Editing a minibinder against a Cryobacterium PDZ domain-containing protein

The binder covers a surface of β-strands and adjoining loops on a PDZ domain-containing protein from Cryobacterium, in which charged side chains lie among aromatic and aliphatic ones. The target sequence may represent a single domain of that protein. Every structure and outcome described here is computed, and none is measured.

The target sequence is: MDDGTKGDEFGYFEPIEPVVAALTAIFGGEPVMTTYEGIPSVDYDWSGVSIGTDGPAQRPTNPAIIMHVTAAEVHGIGIETVDGIQVGDPVAVLEVANPSHRWQRDGVEELVIKVNSVPVTPEDNERTFSVELRSCPSDGPVTEFAAPMKNFE

The starting design, a minibinder of 91 residues, is: MEILRVEKDKPVELGTEDSNFRIKYVEINRRHYIVITELDSGKDSVAESNRLSNLRKILEFEVPDGKKYVAYIEFDENDPGIAYVEIYEKQ

This is the structural model for those sequences.
């Protein structure tokens, strides 16, 4: 499963620890690890790319890993979606071509665009995972993307 | 019972006959959590959502004295910083 990095492929349903080790080697530095009181989340952050987990995957609907990207590159390594979308890209063409919605985030309008939707399993066309692109403010460039994002509960 | 409007990072408290709870709404990397803490014991009960569904989240939990509760959680459709929580004692 491609998570927007080049050179290596990782699955969102893999345990997080080997993925942290692989990304640490790729980016050339230890992440900042964050835990949260009262919440079973752990996040690993390389300043522009982070991954987090709430525990082992519960297939087919609950991935172990969620990736969040806020920079076009980290330590000289470019980060993009499978279609080549990066943080900093303009949103206008993407908004026309893809499902999107707008909402208020801390008093600022945010645009959310869903790309690269895939079914939860090959047999399940009703439930999908997507890459979510966001721009905040909504008339600015892509400020971040995250995957996998559920289109179902 | 009473619908609590919970703003992100602004905990609210709710008292029942036997228990006091703190309800906290936290967003971490686009993951959305409602954390209900029973104050006497410090026990946390946590629900997670990606907020893209109109469905209520249901969280069943038990306090140390054995009483059981159910929480119904909805997230504001237009403001990602707002959630609504109702807590009922199970009979």
């Amino acid at each position: 499963m491609d998570d927007g990095t080049k050179g290596d492929e990782f699955g969102y349903f893999e345990p997080i620890e080997p993925v942290v080790a692989a990304l640490t080697a790729i980016f050339g530095g230890e992440p900042v690890m964050t835990t949260y009181e009262g919440i079973p989340s752990v996040d690993y952050d390389w300043s522009g790319v982070s991954i987090g987990t709430d525990g082992p995957a519960q297939r087919p609907t609950n991935p172990a890993i969620i990736m969040h990207v806020t920079a076009a590159e980290v330590h000289g390594i470019g980060i993009e979606t499978v279609d080549g979308i990066q943080v900093g890209d303009p949103v206008a063409v993407l908004e026309v071509a893809n499902p999107s919605h707008r909402w208020q985030r801390d008093g600022v309008e945010e645009l959310v665009i869903k790309v690269n939707s895939v079914p939860v399993t090959p047999e399940d066309n009703e439930r999908t995972f997507s890459v979510e692109l966001r721009s905040c403010p909504s008339d600015g460039p892509v400020t971040e993307f995250a995957a996998p994002m559920k289109n179902f509960e | 019972m009473e619908i609590l409007r919970v703003e992100k990072d602004k905990p609210v408290e709710l008292g029942t006959e036997d228990s006091n709870f703190r309800i906290k709404y936290v967003e971490i990397n686009r993951r959305h959590y409602i954390v209900i803490t029973e104050l006497d014991s410090g026990k946390d009960s946590v629900a997670e959502s990606n907020r893209l569904s109109n469905l209520r989240k249901i969280l069943e939990f038990e306090v140390p004295d054995g009483k059981k509760y159910v929480a119904y959680i909805e997230f504001d459709e237009n403001d990602p910083g707002i959630a609504y929580v109702e807590i009922y004692e199970k009979q």

In the starting model, binder V26, I28, Y33 and V35 gather around target I39. Binder R31 forms salt bridges with target D43 and D54, while binder loops reach target W103 to R105 and the target's C-terminal tail. Each round applies an edit to the working design, the best so far, and is judged against it.

Round 1 tests N54D, at a binder loop position with no steady contact with the target. The result is a predicted loss, and the edit is dropped. The variant cannot be placed on the target with confidence, so there are no reliable contacts to explain the outcome.

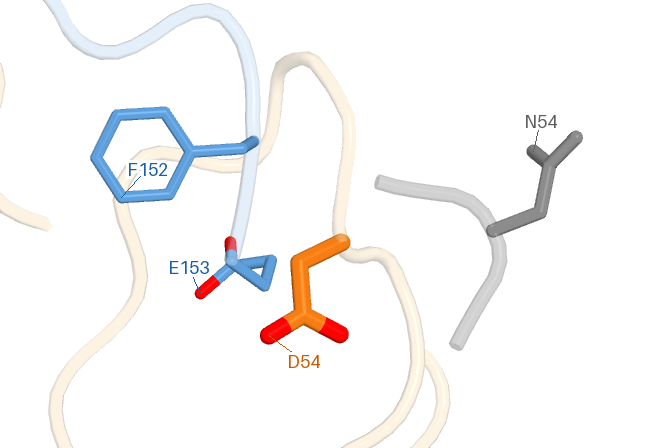
N54D near target F152 and E153, with the variant laid onto the earlier design's pose; in the close-ups the old side chain is gray, the new one orange and target residues blue. Here and below, any dashes link polar atoms that lie close in one sampled model; some don't hold up in repeat predictions, and the text doesn't count them.

Round 2 makes L52T. This loop leucine only grazes target H101, K114, E132, K150, N151 and E153. The score is essentially unchanged, and leucine stays. The smaller, polar threonine rests against target N151. Leucine probably contributes too little in this pose for its removal to matter.

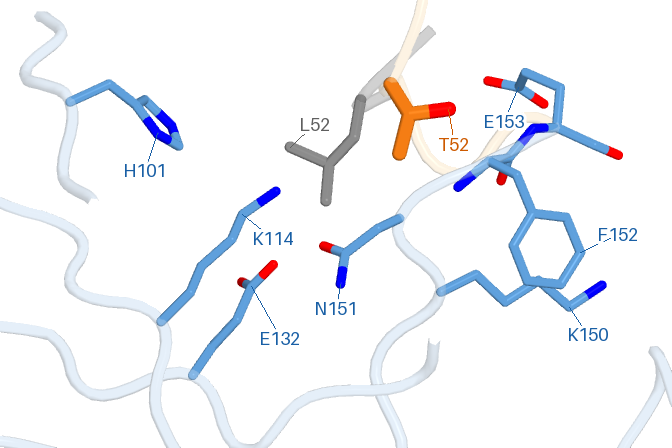
L52T among target H101, K114, E132 and K150 to E153.

In round 3 the edit is N50H. Binder N50, also in a loop, hydrogen-bonds to the backbone of target K150 and F152, and through its own backbone to E153. The two designs are level by the score, so asparagine is retained. Histidine packs against target I66 and M149 instead, and binder R31 loses its salt bridge to target D54. The added packing may roughly offset the lost polar contacts.

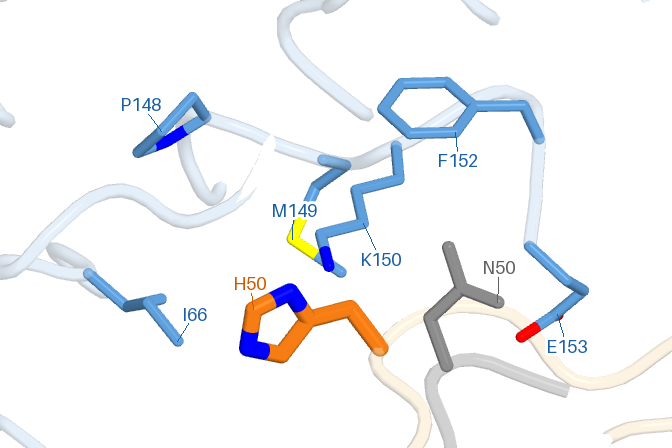
N50H with target I66, M149 and tail residues including K150, F152 and E153.

Round 4 introduces P80A, where the binder's loop proline lies against target W103, Q104 and R105. The variant is superior by the score and becomes the working design. Alanine keeps the packing on W103 and R105 and adds a backbone-to-backbone hydrogen bond with Q104, next to the one that binder N78 makes. Proline has no amide hydrogen to donate. The likely benefit is that alanine frees the backbone to pair with the target strand while adding no bulk.

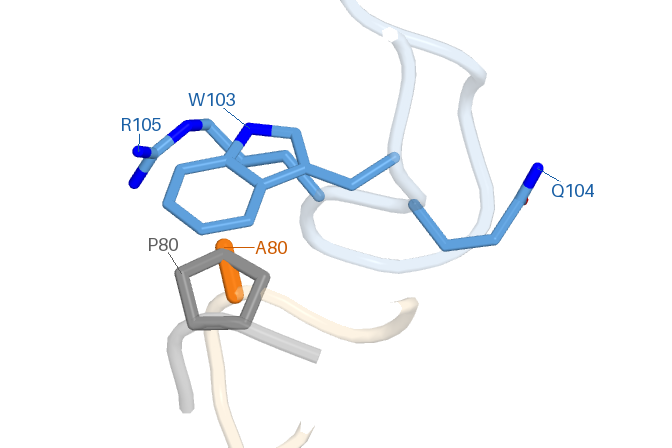
P80A beside target W103, Q104 and R105.

Round 5 tries D76E, lengthening a loop acid that is only in glancing contact with target W103. No predicted gain or loss follows, and the edit is set aside. Glutamate finds no steady partner, which suggests that this position lies outside the useful interface. Binder S53 picks up contacts with target N151 and F152, without evident benefit.

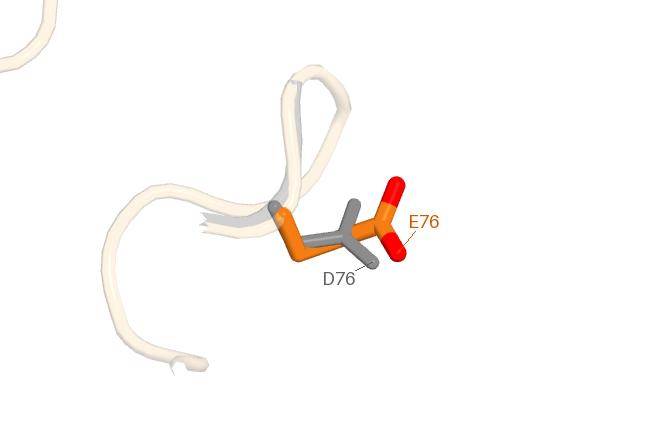
D76E, with no target residue close enough to be drawn.

Round 6 examines R30F. The binder's loop arginine forms salt bridges with target E110 and E144, but it also presses against target R105 and R134, which share its charge. The outcome is a large predicted gain, and F30 joins A80 in the working design. The phenyl ring packs against target H68, F145, A146 and M149, as well as E132, R134 and E144. Binder E27 also gains a salt bridge with R134. Although the site is lined with charges, it appears to act as a pocket for a neutral ring, since long charged side chains offer nonpolar surface along their stems. Removing the positive charge probably also relieves repulsion from the target arginines.

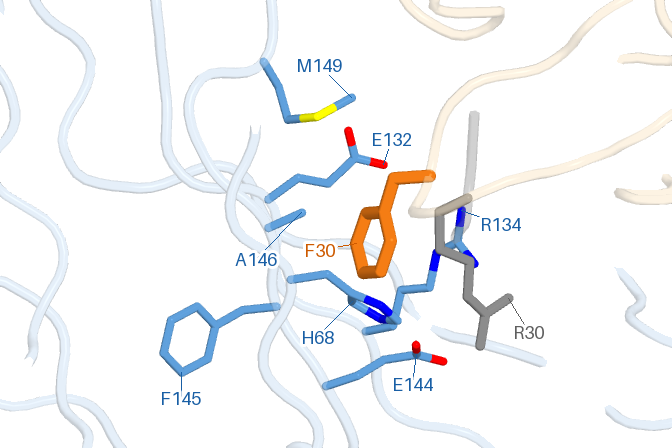
R30F among target H68, E132, R134, E144, F145, A146 and M149.

Round 7 applies S53N to a loop serine that sits against target N151 and F152. The variant is neither superior nor inferior by the score, and serine remains. Asparagine keeps the N151 contact and hydrogen-bonds to target K114 and the backbone of K150. Such bonds may yield little if they merely replace bonds to water.

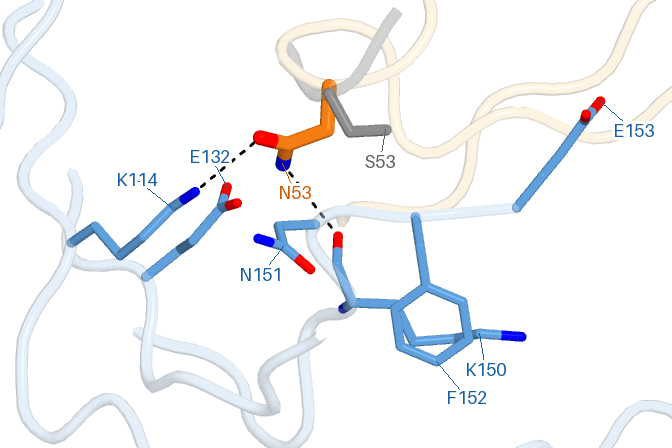
S53N near target K114, E132 and K150 to E153.

In round 8, N54Y replaces the binder asparagine, which now rests on target E153. The score holds steady, and the working design is unchanged. Tyrosine lies against the same glutamate, and binder S53 gains a hydrogen bond to target K114. The ring reaches no new partner, which is the likely reason its size brings nothing.

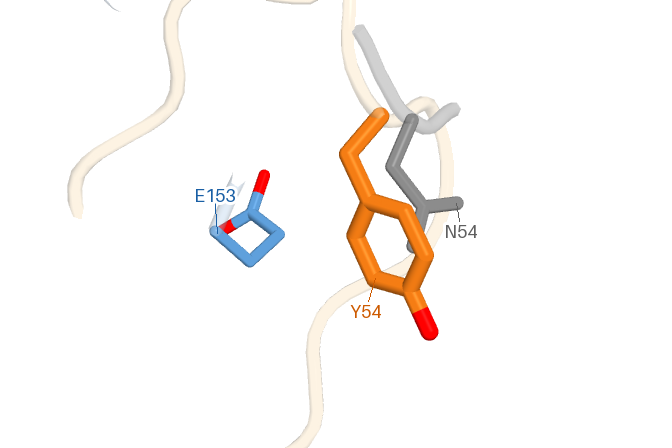
N54Y beside target E153.

Round 9 tests K8R, at a binder loop lysine close to the like-charged target R105. The comparison is a draw, and the edit is not carried forward. Arginine adds a salt bridge with target D106 but remains near R105. The unfavorable pairing persists, and the new bridge is perhaps too exposed to matter.

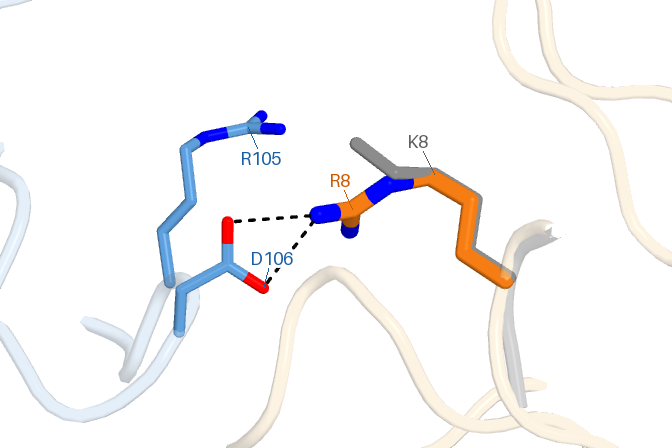
K8R near target R105 and D106.

Round 10 makes F30K, replacing the ring that lies among target H68, E132, R134, E144 to A146 and M149. This variant is inferior by the score, so phenylalanine stays. Lysine behaves much like the original arginine, bridging to target E144 while lying against R105 and R134. The packing on H68, F145, A146 and M149 disappears, as do the salt bridges from binder E27 to target R134 and from binder R31 to target D54. Both basic residues thus trail phenylalanine, supporting the inference that nonpolar packing is worth more here than an ion pair.

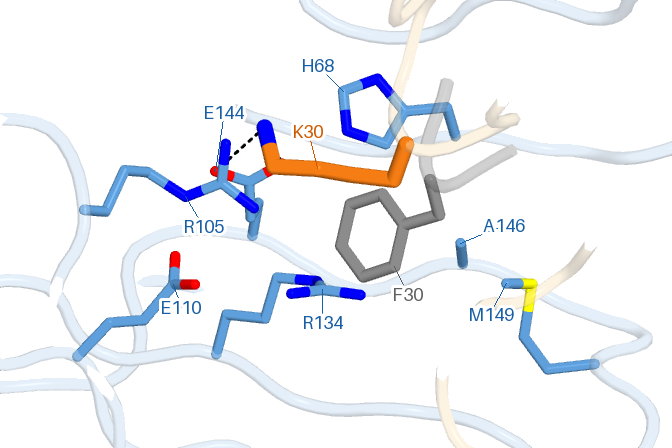
F30K with target H68, R105, E110, R134, E144, A146 and M149.

Round 11 returns to N54D, now in a design carrying R30F/P80A, in which the asparagine contacts target E153. This time the score is about the same, and asparagine is kept. Aspartate rests on E153 despite their shared charge, and binder E77 loses its packing on target H101. The contrast with round 1 suggests that the effect depends on the rest of the binder. An interface with better predicted anchoring may tolerate a change that unsettles the starting design.

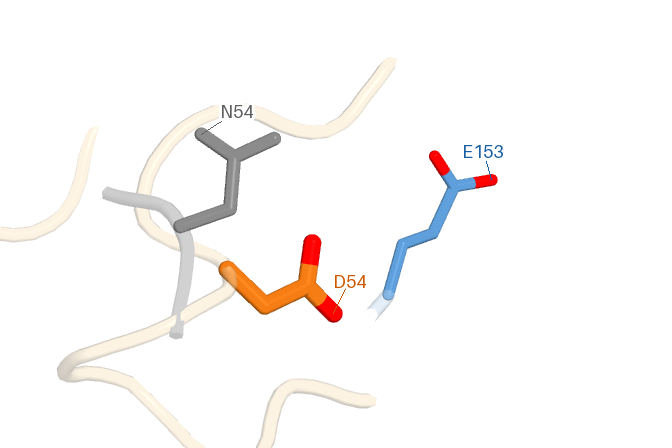
N54D beside target E153.

Round 12 introduces L52R. By now the binder leucine packs against target H101, W103 and V112. The predicted effect is neutral, and leucine is retained. Arginine hydrogen-bonds to H101, forms a salt bridge with target E132 and touches N151, while the contacts with W103 and V112 are given up. Polar and nonpolar contacts seem to be of similar value at this position.

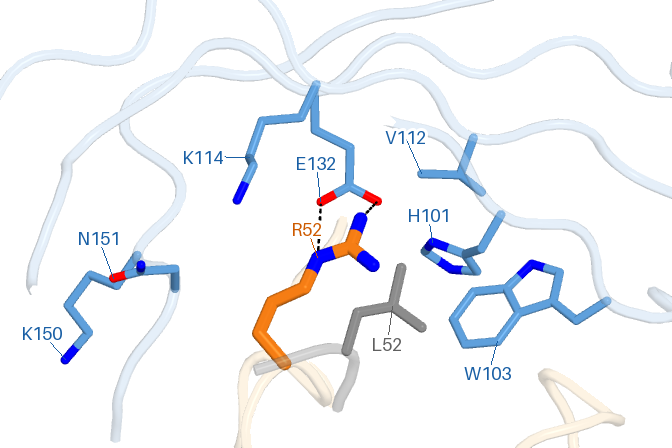
L52R with target residues including H101, W103, V112, E132 and N151.

Round 13 tries A80F, where the binder alanine touches target W103 and R105 and pairs with the backbone of Q104. A predicted loss results, and alanine stays. Phenylalanine preserves those contacts, including the backbone bond, but target R105 loses its salt bridge with binder E27 and is no longer close to binder K8. The ring may push R105 aside. Taken with round 4, this suggests that the position needs a small side chain as well as a free backbone amide.

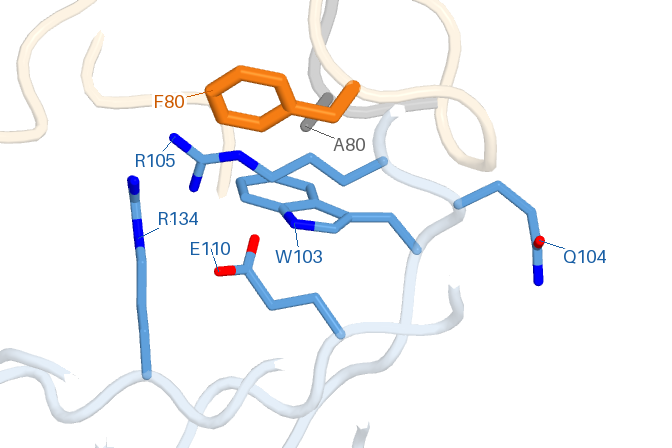
A80F near target W103, Q104, R105, E110 and R134.

In round 14, S53W places a bulky indole where the binder serine meets target N151 and F152. The score shows no real difference, and the edit is left out. Tryptophan lies against target K114 and N151. Serine, asparagine and tryptophan all fare alike, as would be expected of an open position at the rim of the interface.

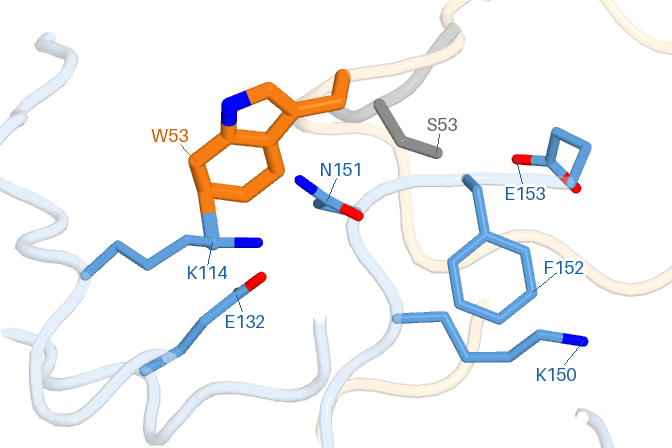
S53W near target K114, E132 and K150 to E153.

Round 15 tests R51K, at a binder loop arginine that packs against target W103. The edit yields a predicted gain and enters the working design. Lysine packs against the same tryptophan. Elsewhere, binder N29 trades its packing on target H68 for I66, binder N50 gains contact with target M149, and binder D79 with target Q104. The slimmer side chain may let the nearby loops settle, but the contacts at position 51 do not explain the result.

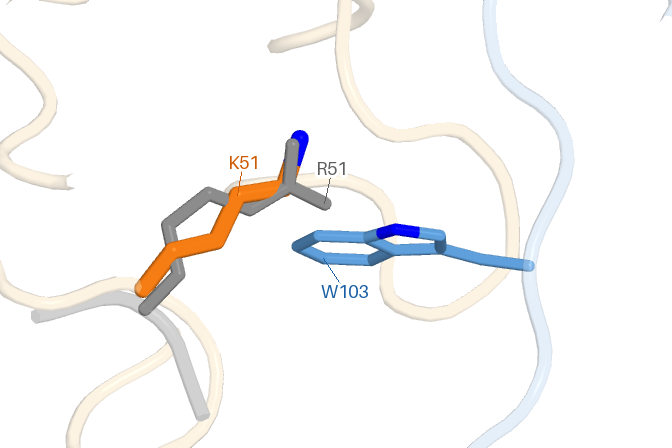
R51K against target W103.

The best design overall carries R30F/R51K/P80A. It is far superior to the start by the score, and its interface is predicted with confidence.

Its sequence is: MEILRVEKDKPVELGTEDSNFRIKYVEINFRHYIVITELDSGKDSVAESNKLSNLRKILEFEVPDGKKYVAYIEFDENDAGIAYVEIYEKQ

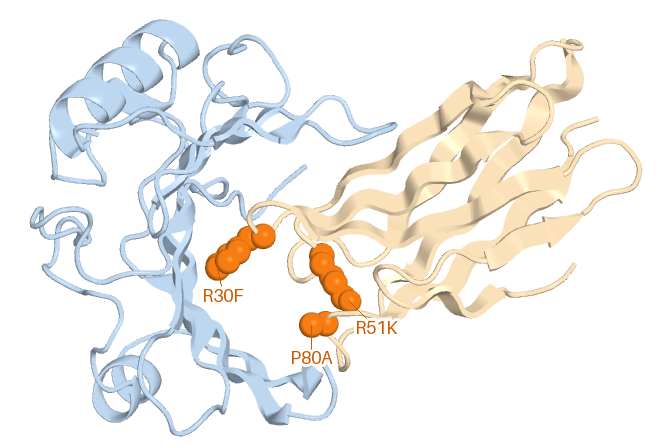
The whole final complex, with the target pale blue, the binder pale orange and the side chains that differ from the start as orange spheres.

The predictions favor, above all, a neutral aromatic side chain at binder position 30, packed among target H68, R134, F145, A146 and M149. They also favor a small residue at position 80 whose backbone can pair with target Q104, and lysine over arginine at position 51 against target W103. Other contacts persist from start to finish, although no edit tests them directly. Nonpolar binder residues at 26, 28 and 35 join Y33 around target I39, binder R31 and Y33 engage target D54, and the acidic binder E27 pairs with target R105.

The choices to avoid, on these predictions, are a basic residue at binder position 30 and proline or a bulky ring at position 80. Aspartate at 54 is at best neutral. The substitutions tried at 8, 50, 52, 53 and 76 make little difference, and added hydrogen bonds or salt bridges at the rim bring no predicted gain by themselves.